# Tuning an antibody against a Parcubacteria DNA-binding protein

The target is a DNA-binding protein from the Parcubacteria group, possibly a single domain of it.

Target sequence: MAEINNVAAVLATKTVKGGGRTYFFDLRESKKGNKYVQVTESRRGQDGQNIRNTLFLFPDHAQEFQSALNEIIEQV

Starting antibody Fv, with each chain numbered sequentially: VH: EVQLVESGGGLVQPGGSLRLSCAASGFTVDDDWMHWVRQAPGKGLEWVASIYAFEGRIYYADSVKGRFTISADTSKNTAYLQMNSLRAEDTAVYYCARTDYDSGIIGMAYWGQGTLVTVSS VL: DIQMTQSPSSLSASVGDRVTITCRASQSILNDLAWYQQKPGKAPKLLIYSASTLQSGVPSRFSGSRSGTDFTLTISSLQPEDFATYYCQQEFDVPYTFGQGTKVEIK

All structures and outcomes here are model predictions, and none comes from an experiment.

## Round 1: Can glutamine stand in for VH W33?

In CDR-H1, VH W33 hydrogen-bonds to the target's T15 and rests against its F24. The replacement W33Q is expected to reduce affinity, so the starting design remains the incumbent, our best so far.

The model cannot place the variant reliably. Glutamine can still hydrogen-bond, but it probably lacks the broad surface needed to cover F24.

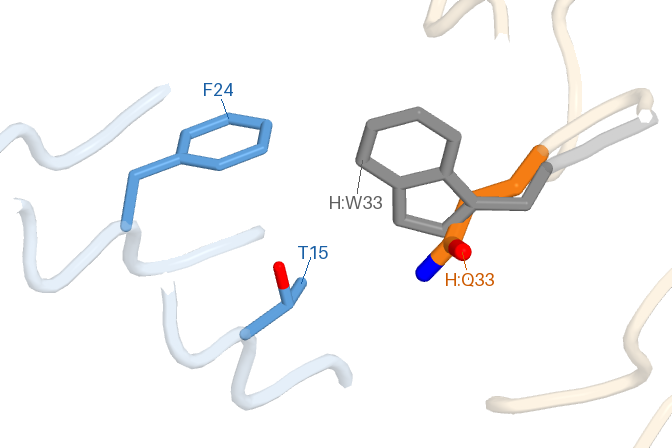
VH W33Q beside the target's T15 and F24, with the old side chain in gray, the new one in orange and target residues in blue. In every panel, a dashed line is a polar contact in that particular model; only those that persist from model to model count as bonds in the text.

## Round 2: What do VH E55N, VH S103Y and VL D32S do together?

VH E55, in CDR-H2, touches the target's F24 and S42, hydrogen-bonds to S42 and N50, and forms a salt bridge with R52. VL D32, in CDR-L1, pairs with the target's K14, while VH S103 in CDR-H3 has no lasting partner.

The combination scores below the incumbent, and its binding mode is uncertain. Removing acids that face basic residues is a plausible cause, though the added tyrosine could also matter.

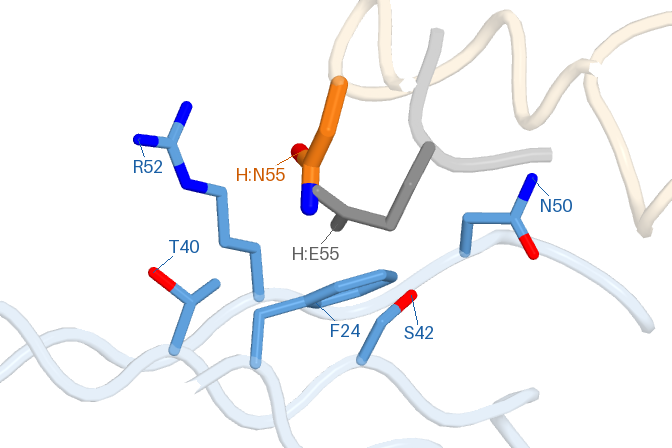
VH E55N with the target's F24, T40, S42, N50 and R52.

## Round 3: How does CDR-H2 take VH F54Q, R57M and I58V?

VH F54 lies against the target's R43, R44, Q49 and N50. VH R57 leans on the target's F24 and pairs with its D26, and VH I58 touches its I4.

This variant is a poorer predicted binder, with no dependable placement. It gives up a ring, a positive charge and a methyl group at once, so the cause cannot be singled out.

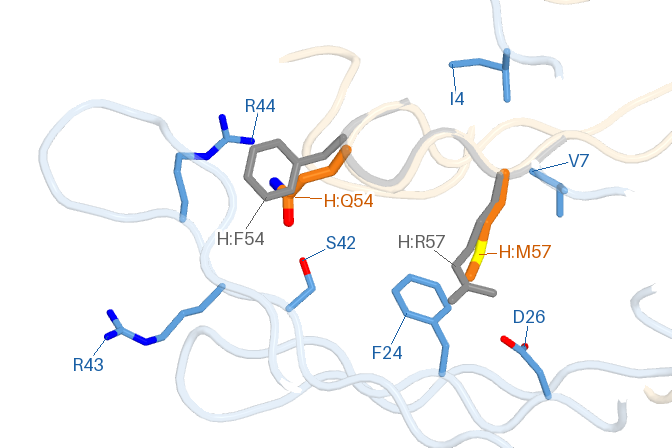
VH F54Q and R57M, laid onto the earlier design's pose, near target residues including F24, D26, R43 and R44.

## Round 4: What happens with VH D30T and D102E?

VH D30 in CDR-H1 makes a salt bridge with the target's R44. VH D102 in CDR-H3 makes another with the target's K17 and lies against it.

Replacing both is predicted to destabilize the complex, and no clear pose emerges. Threonine drops the charge and glutamate carries it farther out, either of which might upset a pairing.

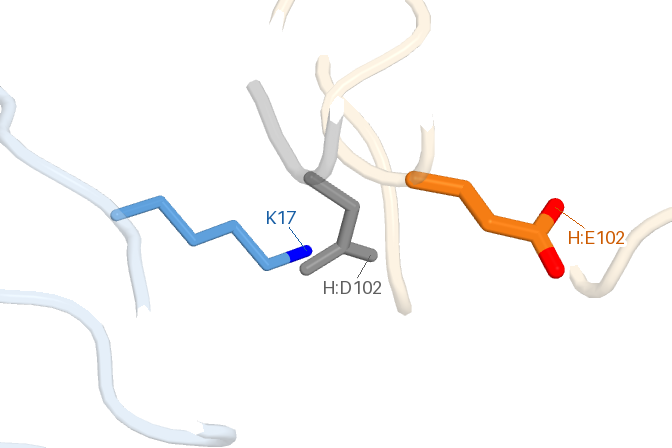
VH D102E, laid onto the earlier design's pose, with the target's K17.

## Round 5: What about VH Y52F with VL F92L?

VH Y52, in CDR-H2, hydrogen-bonds to the target's T22 and contacts T22 and F24. VL F92, in CDR-L3, rests on the target's K14 and makes a backbone hydrogen bond with it.

The pair is expected to enhance affinity and becomes the incumbent. VH F52 keeps the ring contacts without the hydrogen bond. VL L92 now meets the target's A12 and bonds backbone to backbone with T13, while VH Y59 loses touch with T13. Leucine may let the loop settle along this strand, but either replacement could be responsible.

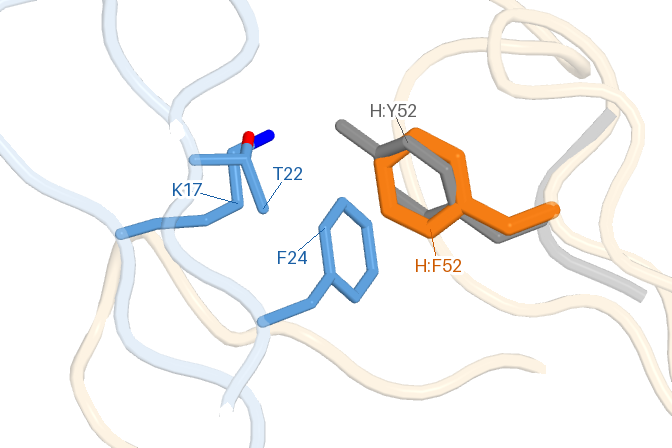
VH Y52F with the target's K17, T22 and F24.

## Round 6: Acid or hydrocarbon at VL 93?

VL D93, in CDR-L3, sits against the target's A12. With D93L, the antibody is predicted to bind more tightly, and the replacement is kept.

Leucine touches the same alanine. A nonpolar side chain probably suits that methyl group better than a charge does.

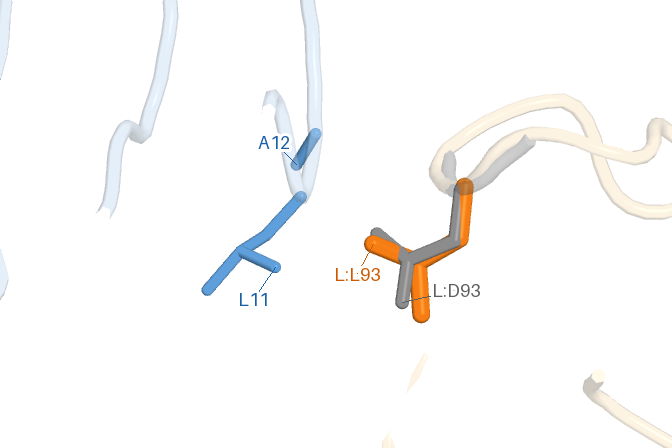
VL D93L with the target's L11 and A12.

## Round 7: Does VH T28N make a difference?

VH T28, in CDR-H1, has no consistent contact with the target. T28N scores above the incumbent and is carried forward.

Asparagine finds no partner either, and VL L93 loses its contact with the target's A12. The contacts do not explain this gain.

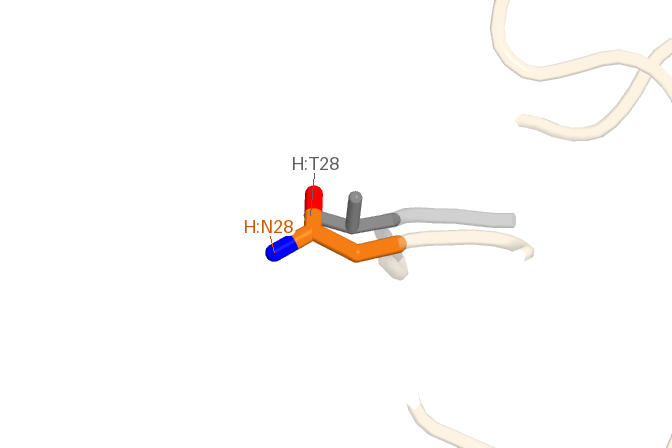
VH T28N, with no target residue close enough to draw.

## Round 8: Can VH position 30 take a glutamine?

VH D30Q swaps the aspartate paired with the target's R44 for a longer, neutral amide. It is expected to reduce affinity sharply and is dropped.

The model no longer settles on a pose. Together with D30T in round 4, this suggests that polarity alone is insufficient and R44 needs a negative charge here.

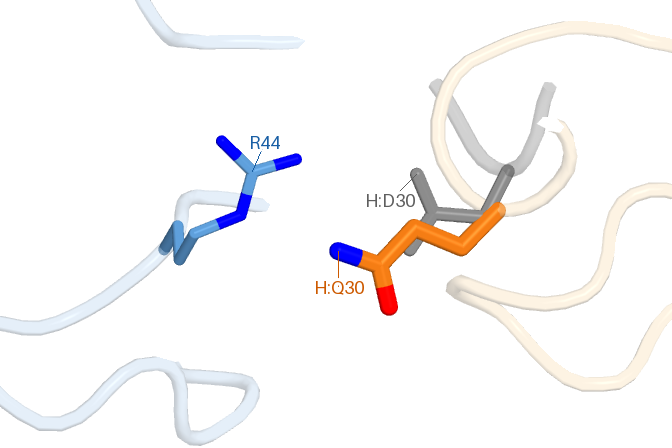
VH D30Q with the target's R44.

## Round 9: How do VH F52H, VH D102E and VL L92F combine?

VH F52 covers the target's T22 and F24, and VH D102 pairs with its K17. VL L92 touches the target's A12 and K14 and bonds to the T13 backbone.

The result is a much poorer predicted binder whose position is unresolved. Histidine may be too polar beside F24, but the longer acid and the restored phenylalanine are suspects too.

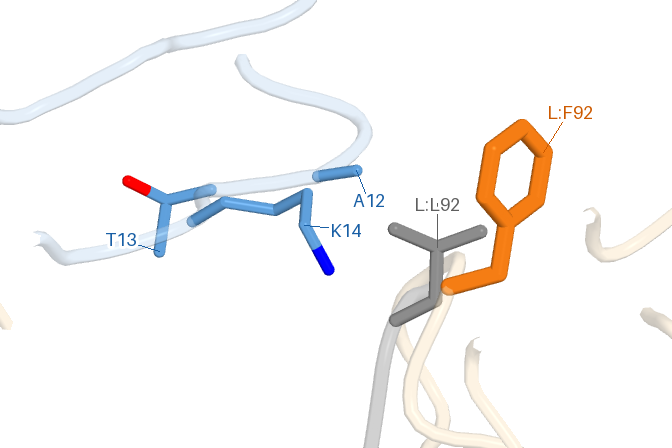
VL L92F with the target's A12, T13 and K14.

## Round 10: What comes of VH I105E, VL L30G and VL P95K?

These replacements fall in CDR-H3, CDR-L1 and CDR-L3 respectively, at residues with no persistent target contact. Together they are predicted to stabilize the complex, and all three join the incumbent.

The new residues make no regular contacts at this stage either. However, VH D32 gains a salt bridge with the target's K17, and VL V94 now reaches its V10 and A12. The loops may have shifted, though no single replacement can take the credit.

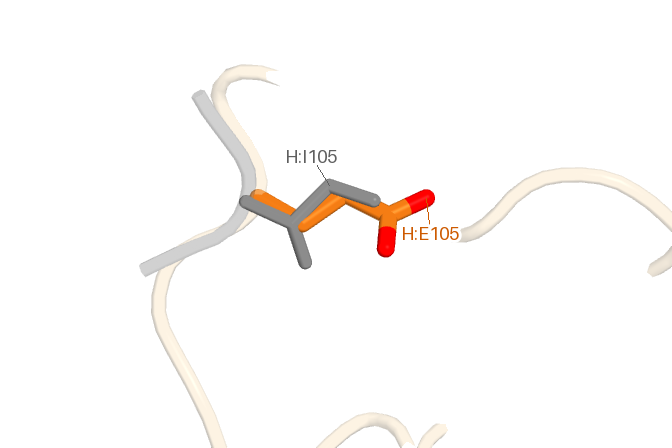
VH I105E, with no target residue in drawing range.

## Round 11: Can isoleucine do the job of VH R57?

VH R57 lies on the target's F24, pairs with D26 and now also hydrogen-bonds to T40. The R57I variant is predicted to bind far more weakly.

It has no trustworthy pose. Like methionine in round 3, isoleucine offers hydrocarbon for F24 but nothing for D26 or T40, so arginine's charged tip probably matters.

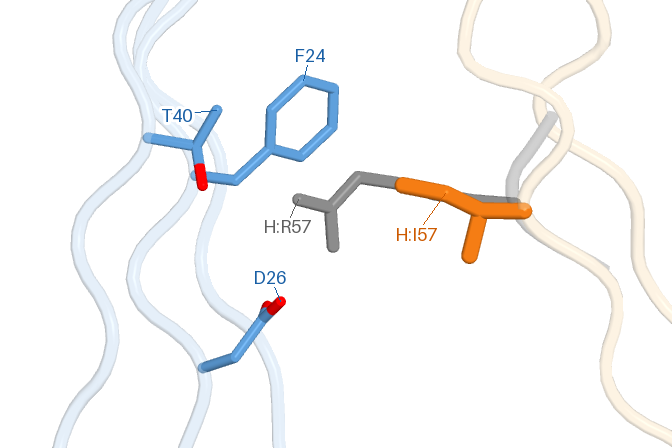
VH R57I with the target's F24, D26 and T40.

## Round 12: What does VL E91L change?

VL E91, in CDR-L3, only grazes the target's T13. E91L scores about level with the incumbent and is not adopted.

Leucine brushes T13 just as lightly, so neither side chain seems to contribute much.

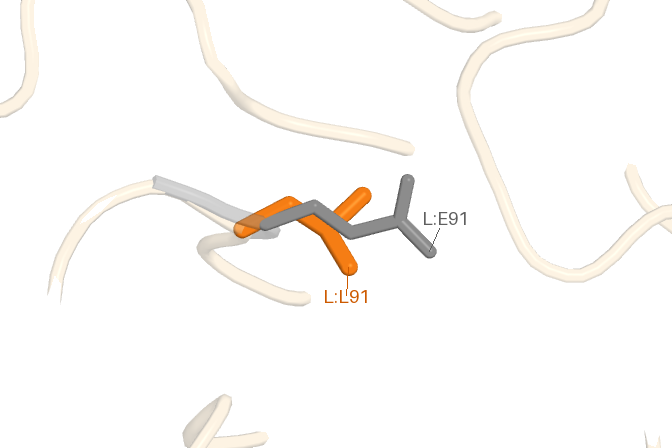
VL E91L, with no target residue near enough to show.

## Round 13: What follows from VH D102I and VL D32S?

VH D102 and VL D32 form salt bridges with the target's K17 and K14, respectively. Replacing both leaves predicted affinity about unchanged, and the incumbent stays.

VH I102 loses steady contact, while VL S32 hydrogen-bonds to K14. That bond may compensate, and VH D32 may be enough for K17. These bridges look dispensable in this design, hinting that their partner replacements mattered more in rounds 2, 4 and 9.

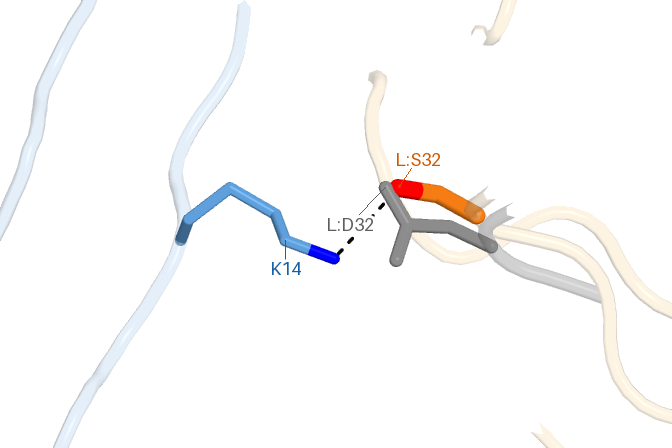
VL D32S with the target's K14.

## Round 14: Ring or branched chain at VH 52?

VH F52I puts a branched side chain where phenylalanine meets the target's T22 and F24. It is predicted to destabilize the complex severely.

Isoleucine scarcely reaches F24. VH W33 loses its packing against the target's T15 and F24, and VH E55 its packing against S42. A new backbone hydrogen bond from VH E55 to the target's R52, and a contact from VL V94 to its T13, do not compensate. The flat ring probably supports its neighbors as well as touching the target.

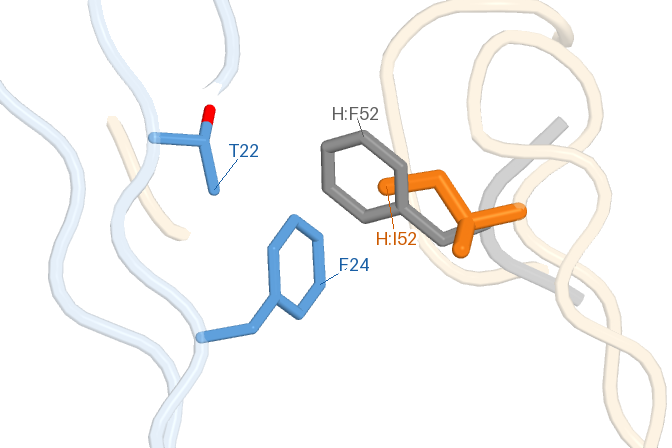
VH F52I with the target's T22 and F24.

## Round 15: What about VH F52W, VH F54Y and VL V94E?

VH F52 contacts the target's T22 and F24, and VH F54 its R43, R44, Q49 and N50. VL V94 runs along the target's V10, L11 and A12, bonding backbone to backbone with L11.

The trio scores far below the incumbent and cannot be positioned with confidence. Larger rings may crowd the site, or glutamate may sit badly on the nonpolar strand, but the effects cannot be separated.

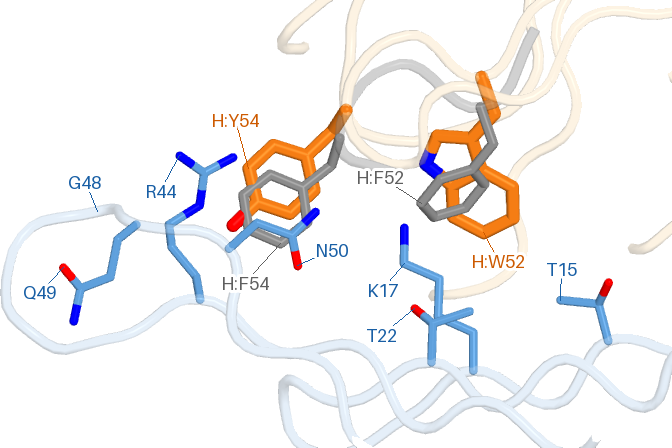
VH F54Y and F52W among target residues including T22, R44, Q49 and N50.

## Round 16: How does tyrosine compare at VL 93?

By now, VL L93 only skims the target's L11 and A12. L93Y gives a better predicted binder and becomes the incumbent.

Tyrosine rests against both residues, and VL D32 adds packing against the target's K14. The larger ring likely spans a gap that leucine leaves open.

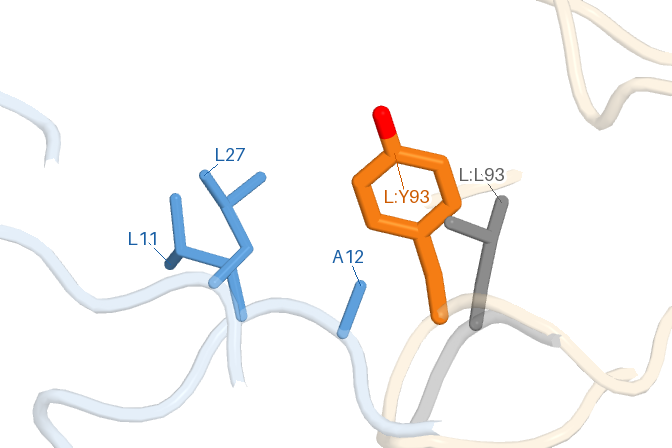
VL L93Y with the target's L11, A12 and L27.

## What this target wants

The best design carries VH T28N, Y52F and I105E with VL L30G, F92L, D93Y and P95K. It is predicted to bind far more tightly than the start, with a confidently modelled interface.

Final sequences: VH: EVQLVESGGGLVQPGGSLRLSCAASGFNVDDDWMHWVRQAPGKGLEWVASIFAFEGRIYYADSVKGRFTISADTSKNTAYLQMNSLRAEDTAVYYCARTDYDSGEIGMAYWGQGTLVTVSS VL: DIQMTQSPSSLSASVGDRVTITCRASQSIGNDLAWYQQKPGKAPKLLIYSASTLQSGVPSRFSGSRSGTDFTLTISSLQPEDFATYYCQQELYVKYTFGQGTKVEIK

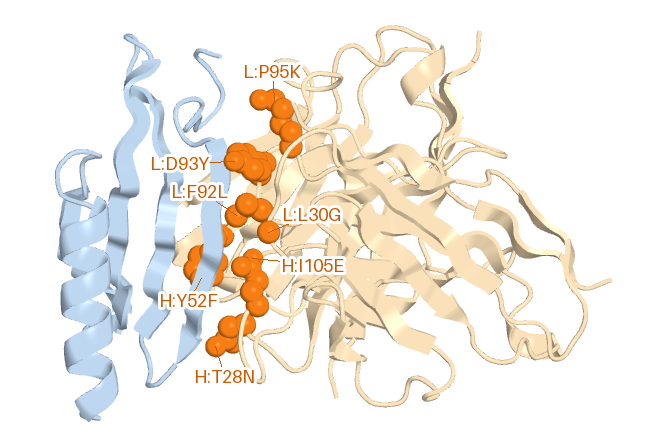
The final complex, with the target in pale blue, the binder in pale orange and side chains that differ from the start as orange spheres.

The predictions favor aromatic cover for the target's F24, from tryptophan at VH 33 and a six-membered ring at VH 52. They also favor aspartate at VH 30 facing the target's R44, and arginine at VH 57 for its D26 and T40. VH F54 and E55 look worth keeping, though neither is tested alone.

Along the target's strand from L11 to K14, the favored design uses uncharged packing from VL L92, Y93 and V94, with backbone hydrogen bonds from L92 and V94. In the final model, VH D32 pairs with the target's K17, and VH E105 hydrogen-bonds to its T15 backbone.

The predictions argue against removing the rings at VH 33 and 52, neutralizing VH 30 or 57, or leaving an acid at VL 93. VL 91, VL 32 and VH 102 appear more forgiving.